# Fitting a nanobody to a bacterial fructose transport protein

The site on the bacterial PTS system fructose-specific EIIABC component posed a mixed chemical problem. Exposed leucines lay among arginines, lysines and histidines, so a binder had to cover greasy surface without stranding the polar groups beside it.

Target sequence: MKISEILLEKCVVADIKGKTKREIITELVEALEKARLIEDVEAVVNVVMEREKLGSTGIGNGVAVPHGKLKNISNIICALGRSPNGVDFDAVDRGPVHIFFLVLAPEDSASLHLKILSRITKILRDQSLRKKVIKLSNTHDIYTSILEEDEKI

Starting nanobody: QVQLVESGGGLVQAGGSLTLSCVASGRIDSTYAMGWFRQAPGKEREFVAAILWSDGTTNYADSVKGRFTISRDDAKNTVYLQMNSLKPEETAVYYCAAGADLGGTWLPTDYDYWGQGTQVTVSS

In silico complex, binder last:
């Protein structure tokens, strides 16, 4: 599965304004709602926040992967956020987080869920991609950089 | 598409040792975390130990640190749990699990694939 199958360019938030976990996750979910991929922003934010409260998805090196499972979707959907200056997301390495990859999956999609999360983490292991994404000036360039890295792996 | 099969459970006296094995049917991707969880009757599934496939980094529940060791054999797609100095309260079904490393290797909800479990009974 390619990231282009689950990430729309309009679901890339190039300049995350939120300062708390809930605010950041809300911005990402609002992008999905605006793209008509979900209907109830508060309900979806609550699902993601319940997982996040159990342990930070800030996995280090400036990356977080907030995620959750939903009953009312049939396909995996994603949003990507970038904060140029970074935010405190309680990351495991205690560093700021600059790149947020939100993943929402149907409850009964274990195979697809693991595959896509593994692919996202593999793409974001590349330090040069992370540094590039942090410095890019617009949504389109961020989106195409992610898709280009996805093609290499 | 990953199938996980545990083995090595059984009956052991308190203070004894057991080694559990978990064989994966498919190749374990370098981005996976592999974990052991346990569930006693009437209780929630609890974390025991996890290992990151990429570099072998391990995490343990506080209750088992120093007594249990998780390890891997990449060539055999196998995860092991060496359990020493077993206590009666460690009687449970032990489950092997696989998921992506997303910052919660101690959380059952971060794991997408589960084995059927193997019974460990520690007699007093």
């Amino acid at each position: 599965m390619k990231i282009s199958e689950i990430l729309l360019e309009k679901c890339v938030v190039a300049d995350i304004k939120g300062k708390t976990k809930r605010e950041i996750i809300t911005e990402l979910v609002e992008a999905l709602e605006k793209a008509r991929l979900i209907e109830d922003v508060e309900a979806v934010v609550n699902v993601v926040m319940e997982r996040e409260k159990l342990g930070s998805t800030g996995i280090g090196n400036g990356v977080a992967v907030p995620h959750g499972k939903l009953k009312n979707i049939s396909n995996i959907i994603c949003a990507l956020g970038r904060s140029p200056n970074g935010v405190d997301f309680d990351a495991v390495d205690r560093g700021p987080v600059h790149i947020f990859f939100l993943v929402l999956a149907p409850e009964d999609s274990a195979s697809l869920h693991l595959k896509i999360l593994s692919r996202i983490t593999k793409i974001l292991r590349d330090q040069s991609l992370r540094k590039k994404v942090i410095k890019l000036s617009n949504t389109h360039d961020i989106y195409t950089s992610i898709l280009e890295e996805d093609e290499k792996i | 598409q990953v199938q996980l099969v545990e083995s090595g459970g059984g009956l052991v006296q308190a203070g004894g040792s057991l080694t559990l094995s978990c064989v994966a049917s498919g190749r374990i991707d370098s981005t996976y975390a592999m974990g052991w969880f346990r569930q006693a009757p009437g209780k929630e599934r609890e974390f025991v130990a996890a290992i990151l496939w990429s570099d072998g980094t391990t995490n343990y529940a506080d209750s088992v640190k120093g007594r249990f060791t998780i390890s891997r054999d990449d060539a055999k797609n196998t995860v092991y749990l060496q359990m020493n100095s077993l206590k009666p309260e460690e009687t449970a079904v032990y489950y092997c699990a696989a998921g992506a490393d997303l910052g919660g290797t101690w959380l059952p909800t971060d794991y997408d694939y589960w084995g059927q479990g193997t019974q460990v009974t520690v007699s007093s």

All structures and binding effects here came from computation, not measurement. Numbering is sequential along each chain, and each design was compared with the template, the best nanobody up to that point.

## CDR3 against the target's helices

The first design changed S to Q at position 30, S to G at 54 and L to S at 107. Both serines had grazed target R125, while the leucine lay against target R51 and L54. This binder was predicted to engage less tightly than the template. Its S107 kept only the L54 contact, and binder L102 lost a backbone hydrogen bond to R51, though binder D101 gained a salt bridge to R125. Poorer coverage of R51 may have mattered, but no swap was isolated.

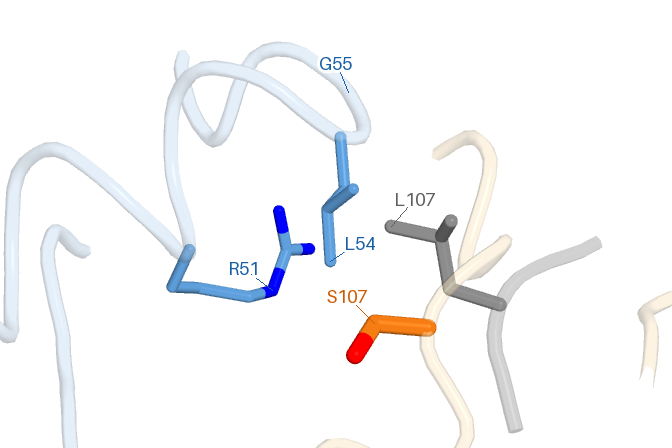
L to S at position 107 beside target R51, L54 and G55, with the old side chain gray, the new one orange and the target blue. The close-ups each come from a single predicted structure, whose polar contacts are dashed; some don't hold up in repeat predictions, and the text doesn't count them.

Next came Y to N at position 113, whose tyrosine had covered target A110, S111 and L114 and hydrogen-bonded to S111. The swap made for a far worse predicted binder. No reliable pose emerged, but asparagine was probably too small and polar to replace the ring.

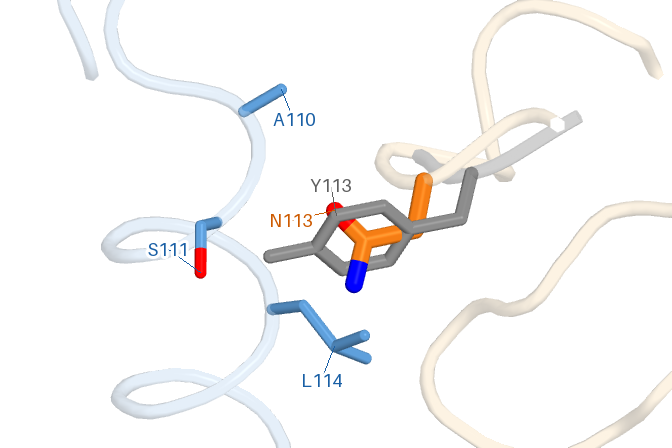
Y to N at position 113, with target A110, S111 and L114.

Another design paired S to T at position 54, near target R125, with D to W at 112. The aspartate had formed a salt bridge with target K69, hydrogen-bonded to H113 and touched A110 and L114. Modelled binding dropped steeply. The complex could not be placed with confidence, so crowding by tryptophan was only a guess.

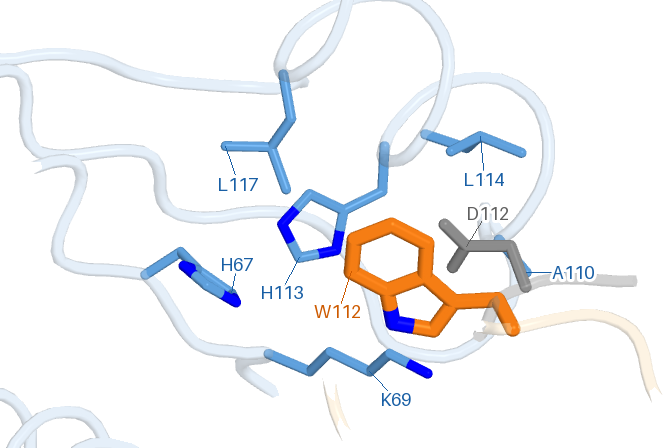
D to W at position 112, with target K69, A110, H113 and L114.

T to Y at position 109 replaced a side chain that scarcely reached target R51 and L54. The predicted interaction was strengthened, and this design became the template. The tyrosine lay against target R51, L54 and K69 and hydrogen-bonded to the K69 backbone. Its ring probably suited both the leucine and the hydrocarbon stems of the basic residues.

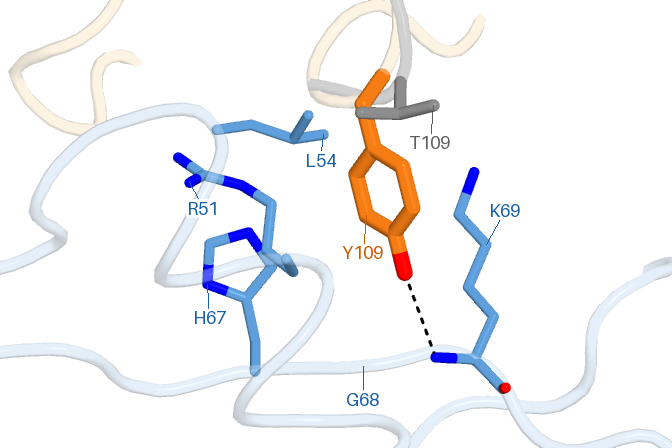
T to Y at position 109, with target R51, L54 and K69.

## Around target L114 and S118

T to S at position 31 came with L to A at 52 and Y to F at 111. Only the threonine had held steady contacts, with target S118 and K122. This binder was predicted to engage more tightly, and all three swaps were carried forward. Binder S31 and A100 touched S118, while binder L102 lost its packing against the target. These contacts did not explain the gain.

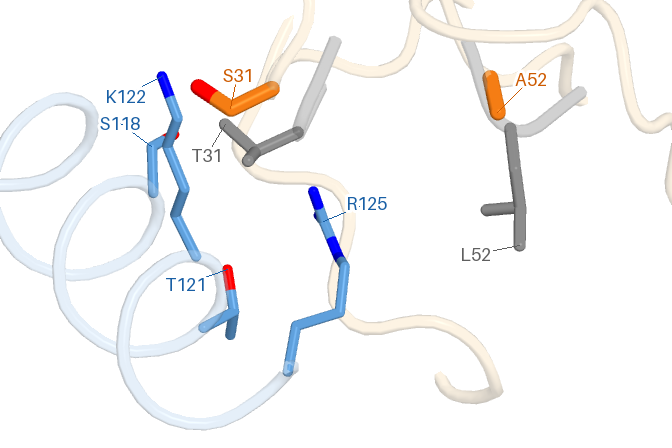
T to S at position 31 and L to A at 52, with target S118, K122 and R125.

The next design changed S to T at position 31, Y to W at 109 and Y to K at 113. On the target, the serine had touched S118, the first tyrosine R51, L54 and K69, and the second A110, S111 and L114. The combination made for a much poorer predicted binder. Its W109 spread further but lost hydrogen bonding to K69, and its K113 merely brushed S111. Losing the ring at 113 was a likely cause, given the asparagine result.

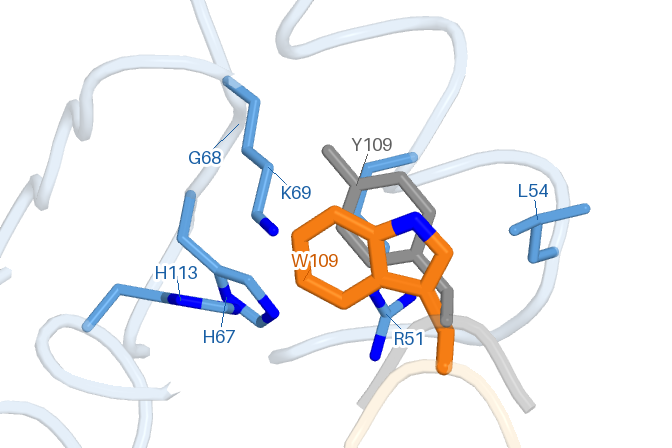
Y to W at position 109, with target R51, L54, H67 and K69.

A to I at position 100 accompanied D to Y at 112. The alanine had rested on target L117 and S118, the aspartate on A110, H113 and L114. Computed binding fell. Both replacements touched more of the helix, but the hydrogen bond to target H113 disappeared, suggesting that extra bulk was no substitute for polar fit.

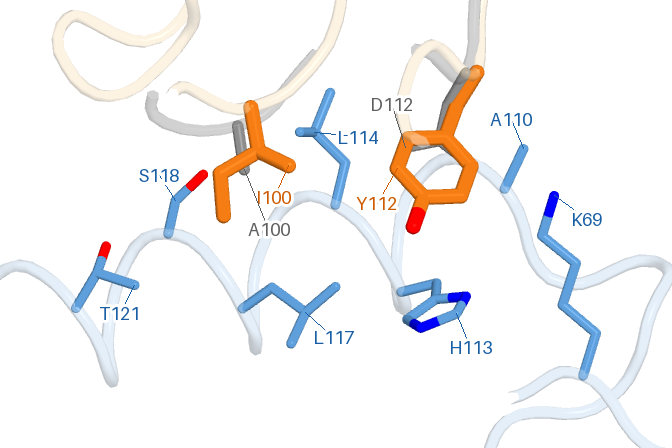
D to Y at position 112 and A to I at 100, with target H113, L114, L117 and S118.

S to P at position 31, against target S118, was combined with D to E at 112, against target A110, H113 and L114. The modelled interaction was undermined. Proline added target K122, and glutamate kept the H113 bond and paired with K69. However, it left L114, and binder Y32 and A100 left S118, so lost packing may have outweighed the gains.

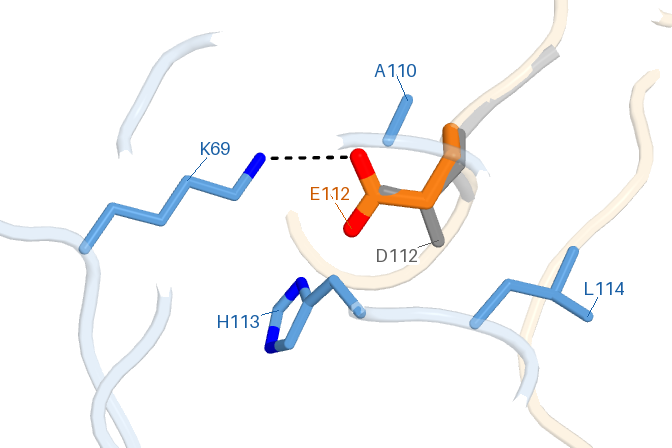
D to E at position 112, with target K69, A110, H113 and L114.

## The patch at target R51 and L54

L to P at position 107 altered a residue resting on target L54. The proline variant was expected to engage less tightly than the template. It kept that contact, but binder Y32 and A100 lost target S118, and binder D112 lost target L114 while gaining K69. Proline's constrained backbone may have shifted the loop.

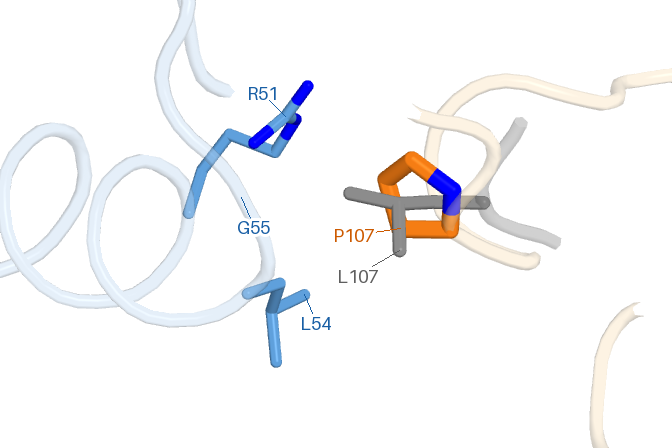
L to P at position 107, with target R51, L54 and G55.

W to Y at position 106, which had no lasting target contact, came with L to I at 107, again on target L54. The pair made for a better predicted binder and entered the template. Binder I107 reached both R51 and L54, binder T105 settled against target G55, and the new tyrosine still had no steady partner. Isoleucine's branching may have fitted better, though neither swap was tested alone.

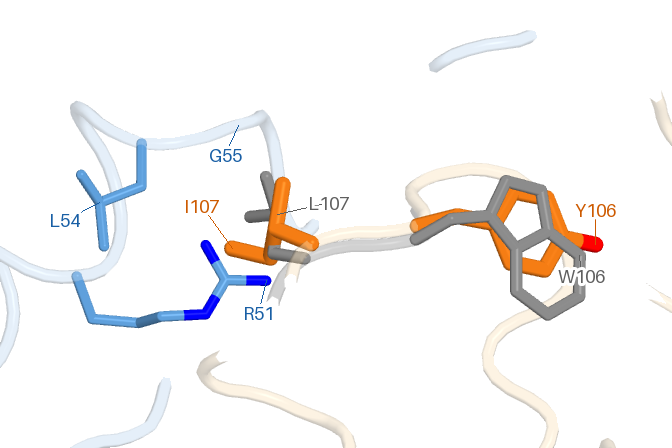
L to I at position 107 and W to Y at 106, with target R51, L54 and G55.

Then came I to Y at position 107, on target R51 and L54, and D to E at 110, which had a salt bridge to R51 and a hydrogen bond to target H67. Predicted binding fell sharply. Glutamate kept both interactions, but tyrosine moved to target G55, and binder T105 lost its hold on target G55 and S56. The ring may have displaced this stretch of loop.

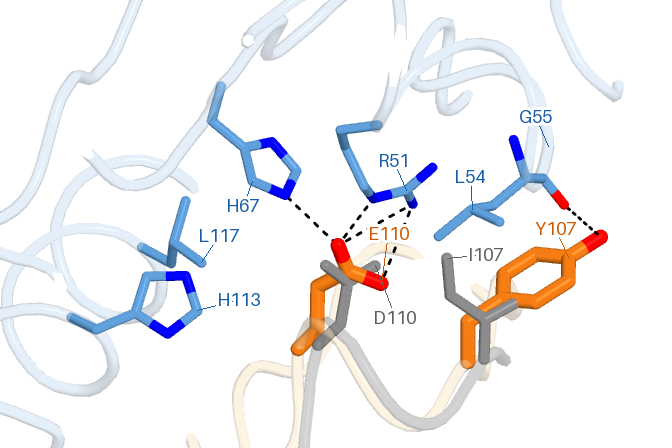
D to E at position 110 and I to Y at 107, with target R51, L54, G55 and H67.

A to M at position 100 was paired with Y to D at 109. The alanine had touched target L117 and S118, the tyrosine R51, L54 and K69. With both swaps made, the computed interaction was severely weakened. There was no trustworthy pose to interpret, leaving both lost ring packing and crowding by methionine as possibilities.

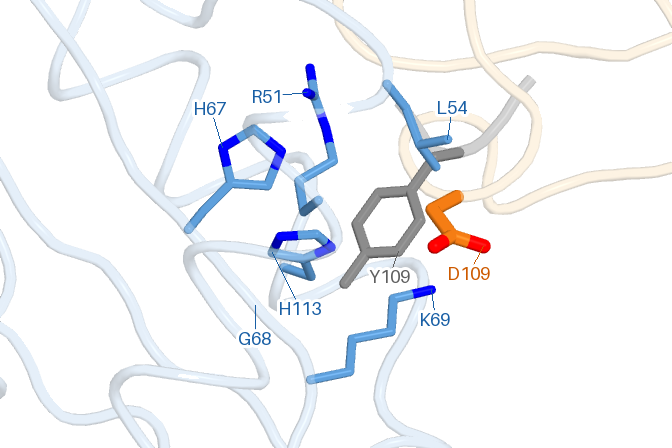
Y to D at position 109, with target R51, L54 and K69.

## The basic edges of the site

One design changed D to I at position 29, S to E at 31 and D to K at 101. On the target, these had respectively grazed K122, touched S118 and formed a salt bridge with R125. This binder was predicted to engage far less tightly. Glutamate stayed on S118, isoleucine found no partner, and the R125 bridge vanished. Reversing a charge beside arginine plausibly contributed.

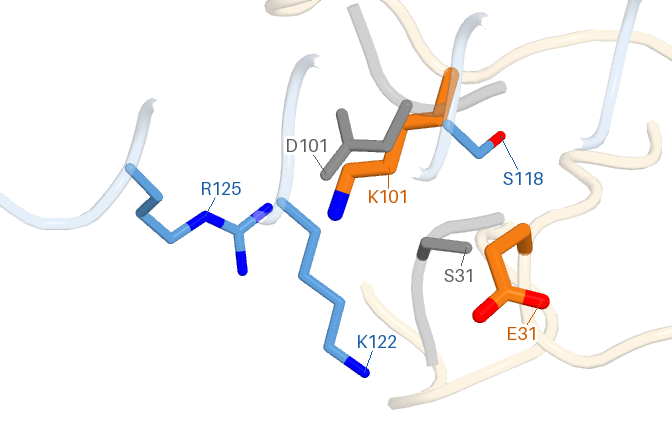
S to E at position 31 and D to K at 101, with target S118, K122 and R125.

Y to E at position 109, on target R51, L54 and K69, came with D to Y at 112, on target A110, H113 and L114. Together they made for a far worse modelled binder. Its Y112 kept the H113 hydrogen bond this time, so that bond was evidently not sufficient. Its E109 touched only L54, suggesting that nearby positive charges did not guarantee an acid a partner.

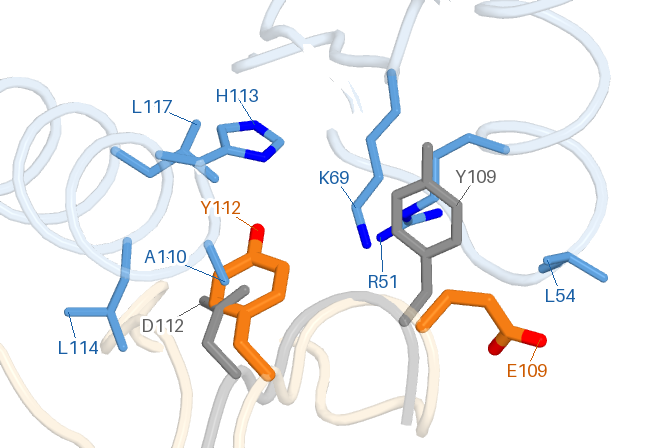
D to Y at position 112 and Y to E at 109, with target L54, K69, H113 and L114.

I to T at position 107 and Y to I at 109 replaced two residues covering target R51 and L54, the tyrosine also holding K69. Computed binding dropped heavily. Threonine only skimmed the patch, and isoleucine stayed on it but missed K69. Both were probably too short for their places.

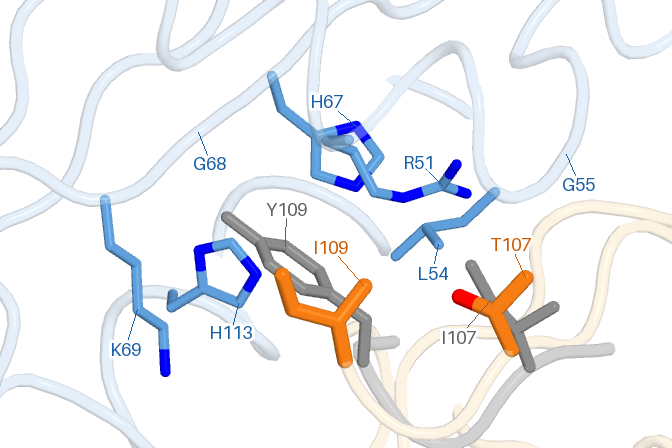
Y to I at position 109 and I to T at 107, with target R51, L54 and K69.

S to K at position 31 changed the residue lying on target S118. Once it was made, the predicted interaction was greatly undermined. Lysine still touched S118, but binder Y32 lost that contact and binder D112 lost target L114. A long cation near target K122 and R125 may have been crowded or repelled.

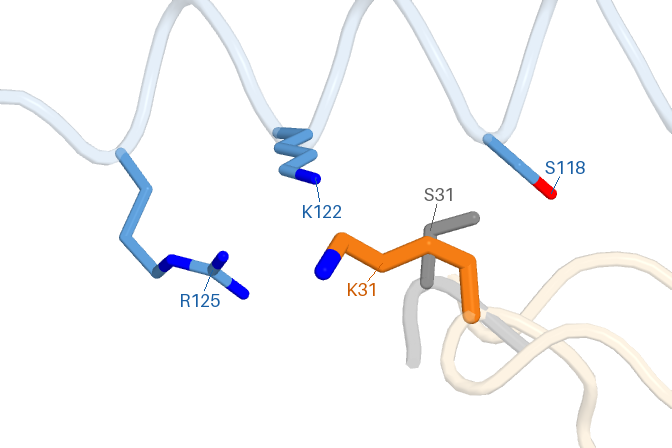
S to K at position 31, with target S118, K122 and R125.

## The interface as a whole

The best design carried T to S at position 31, L to A at 52, W to Y at 106, L to I at 107, T to Y at 109 and Y to F at 111. It was predicted to bind far better than the starting nanobody, with a confidently modelled interface.

Final nanobody: QVQLVESGGGLVQAGGSLTLSCVASGRIDSSYAMGWFRQAPGKEREFVAAIAWSDGTTNYADSVKGRFTISRDDAKNTVYLQMNSLKPEETAVYYCAAGADLGGTYIPYDFDYWGQGTQVTVSS

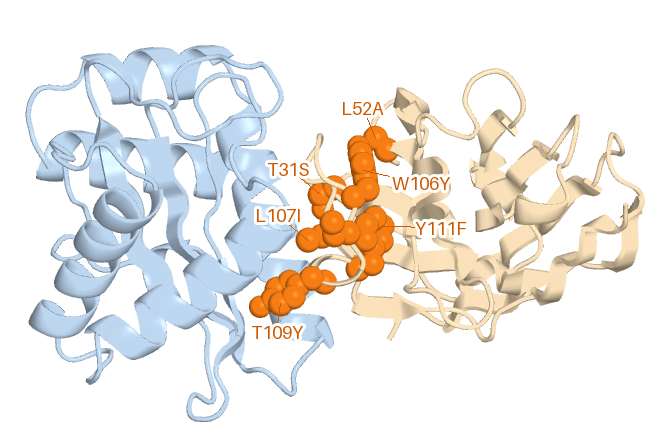
The final complex, with the target pale blue, the binder pale orange and side chains that differ from the start as orange spheres.

The predictions favored an interface carried mainly by CDR3. Binder Y109 covered target R51, L54 and K69 and bonded to the K69 backbone, with a branched hydrophobe, binder I107, alongside. Binder Y113 and Y32 covered target L114. Acids served where they had specific partners: binder D101 with target R125, binder D110 with target R51 and H67, and binder D112 with target H113. Small residues at binder positions 31 and 100 suited the helix around target S118.

Single swaps in the binder argued against asparagine at 113, proline at 107 and lysine at 31. Combined swaps argued, less directly, against enlarging 100 or 112, reversing the charge at 101, or giving up tyrosine at 109.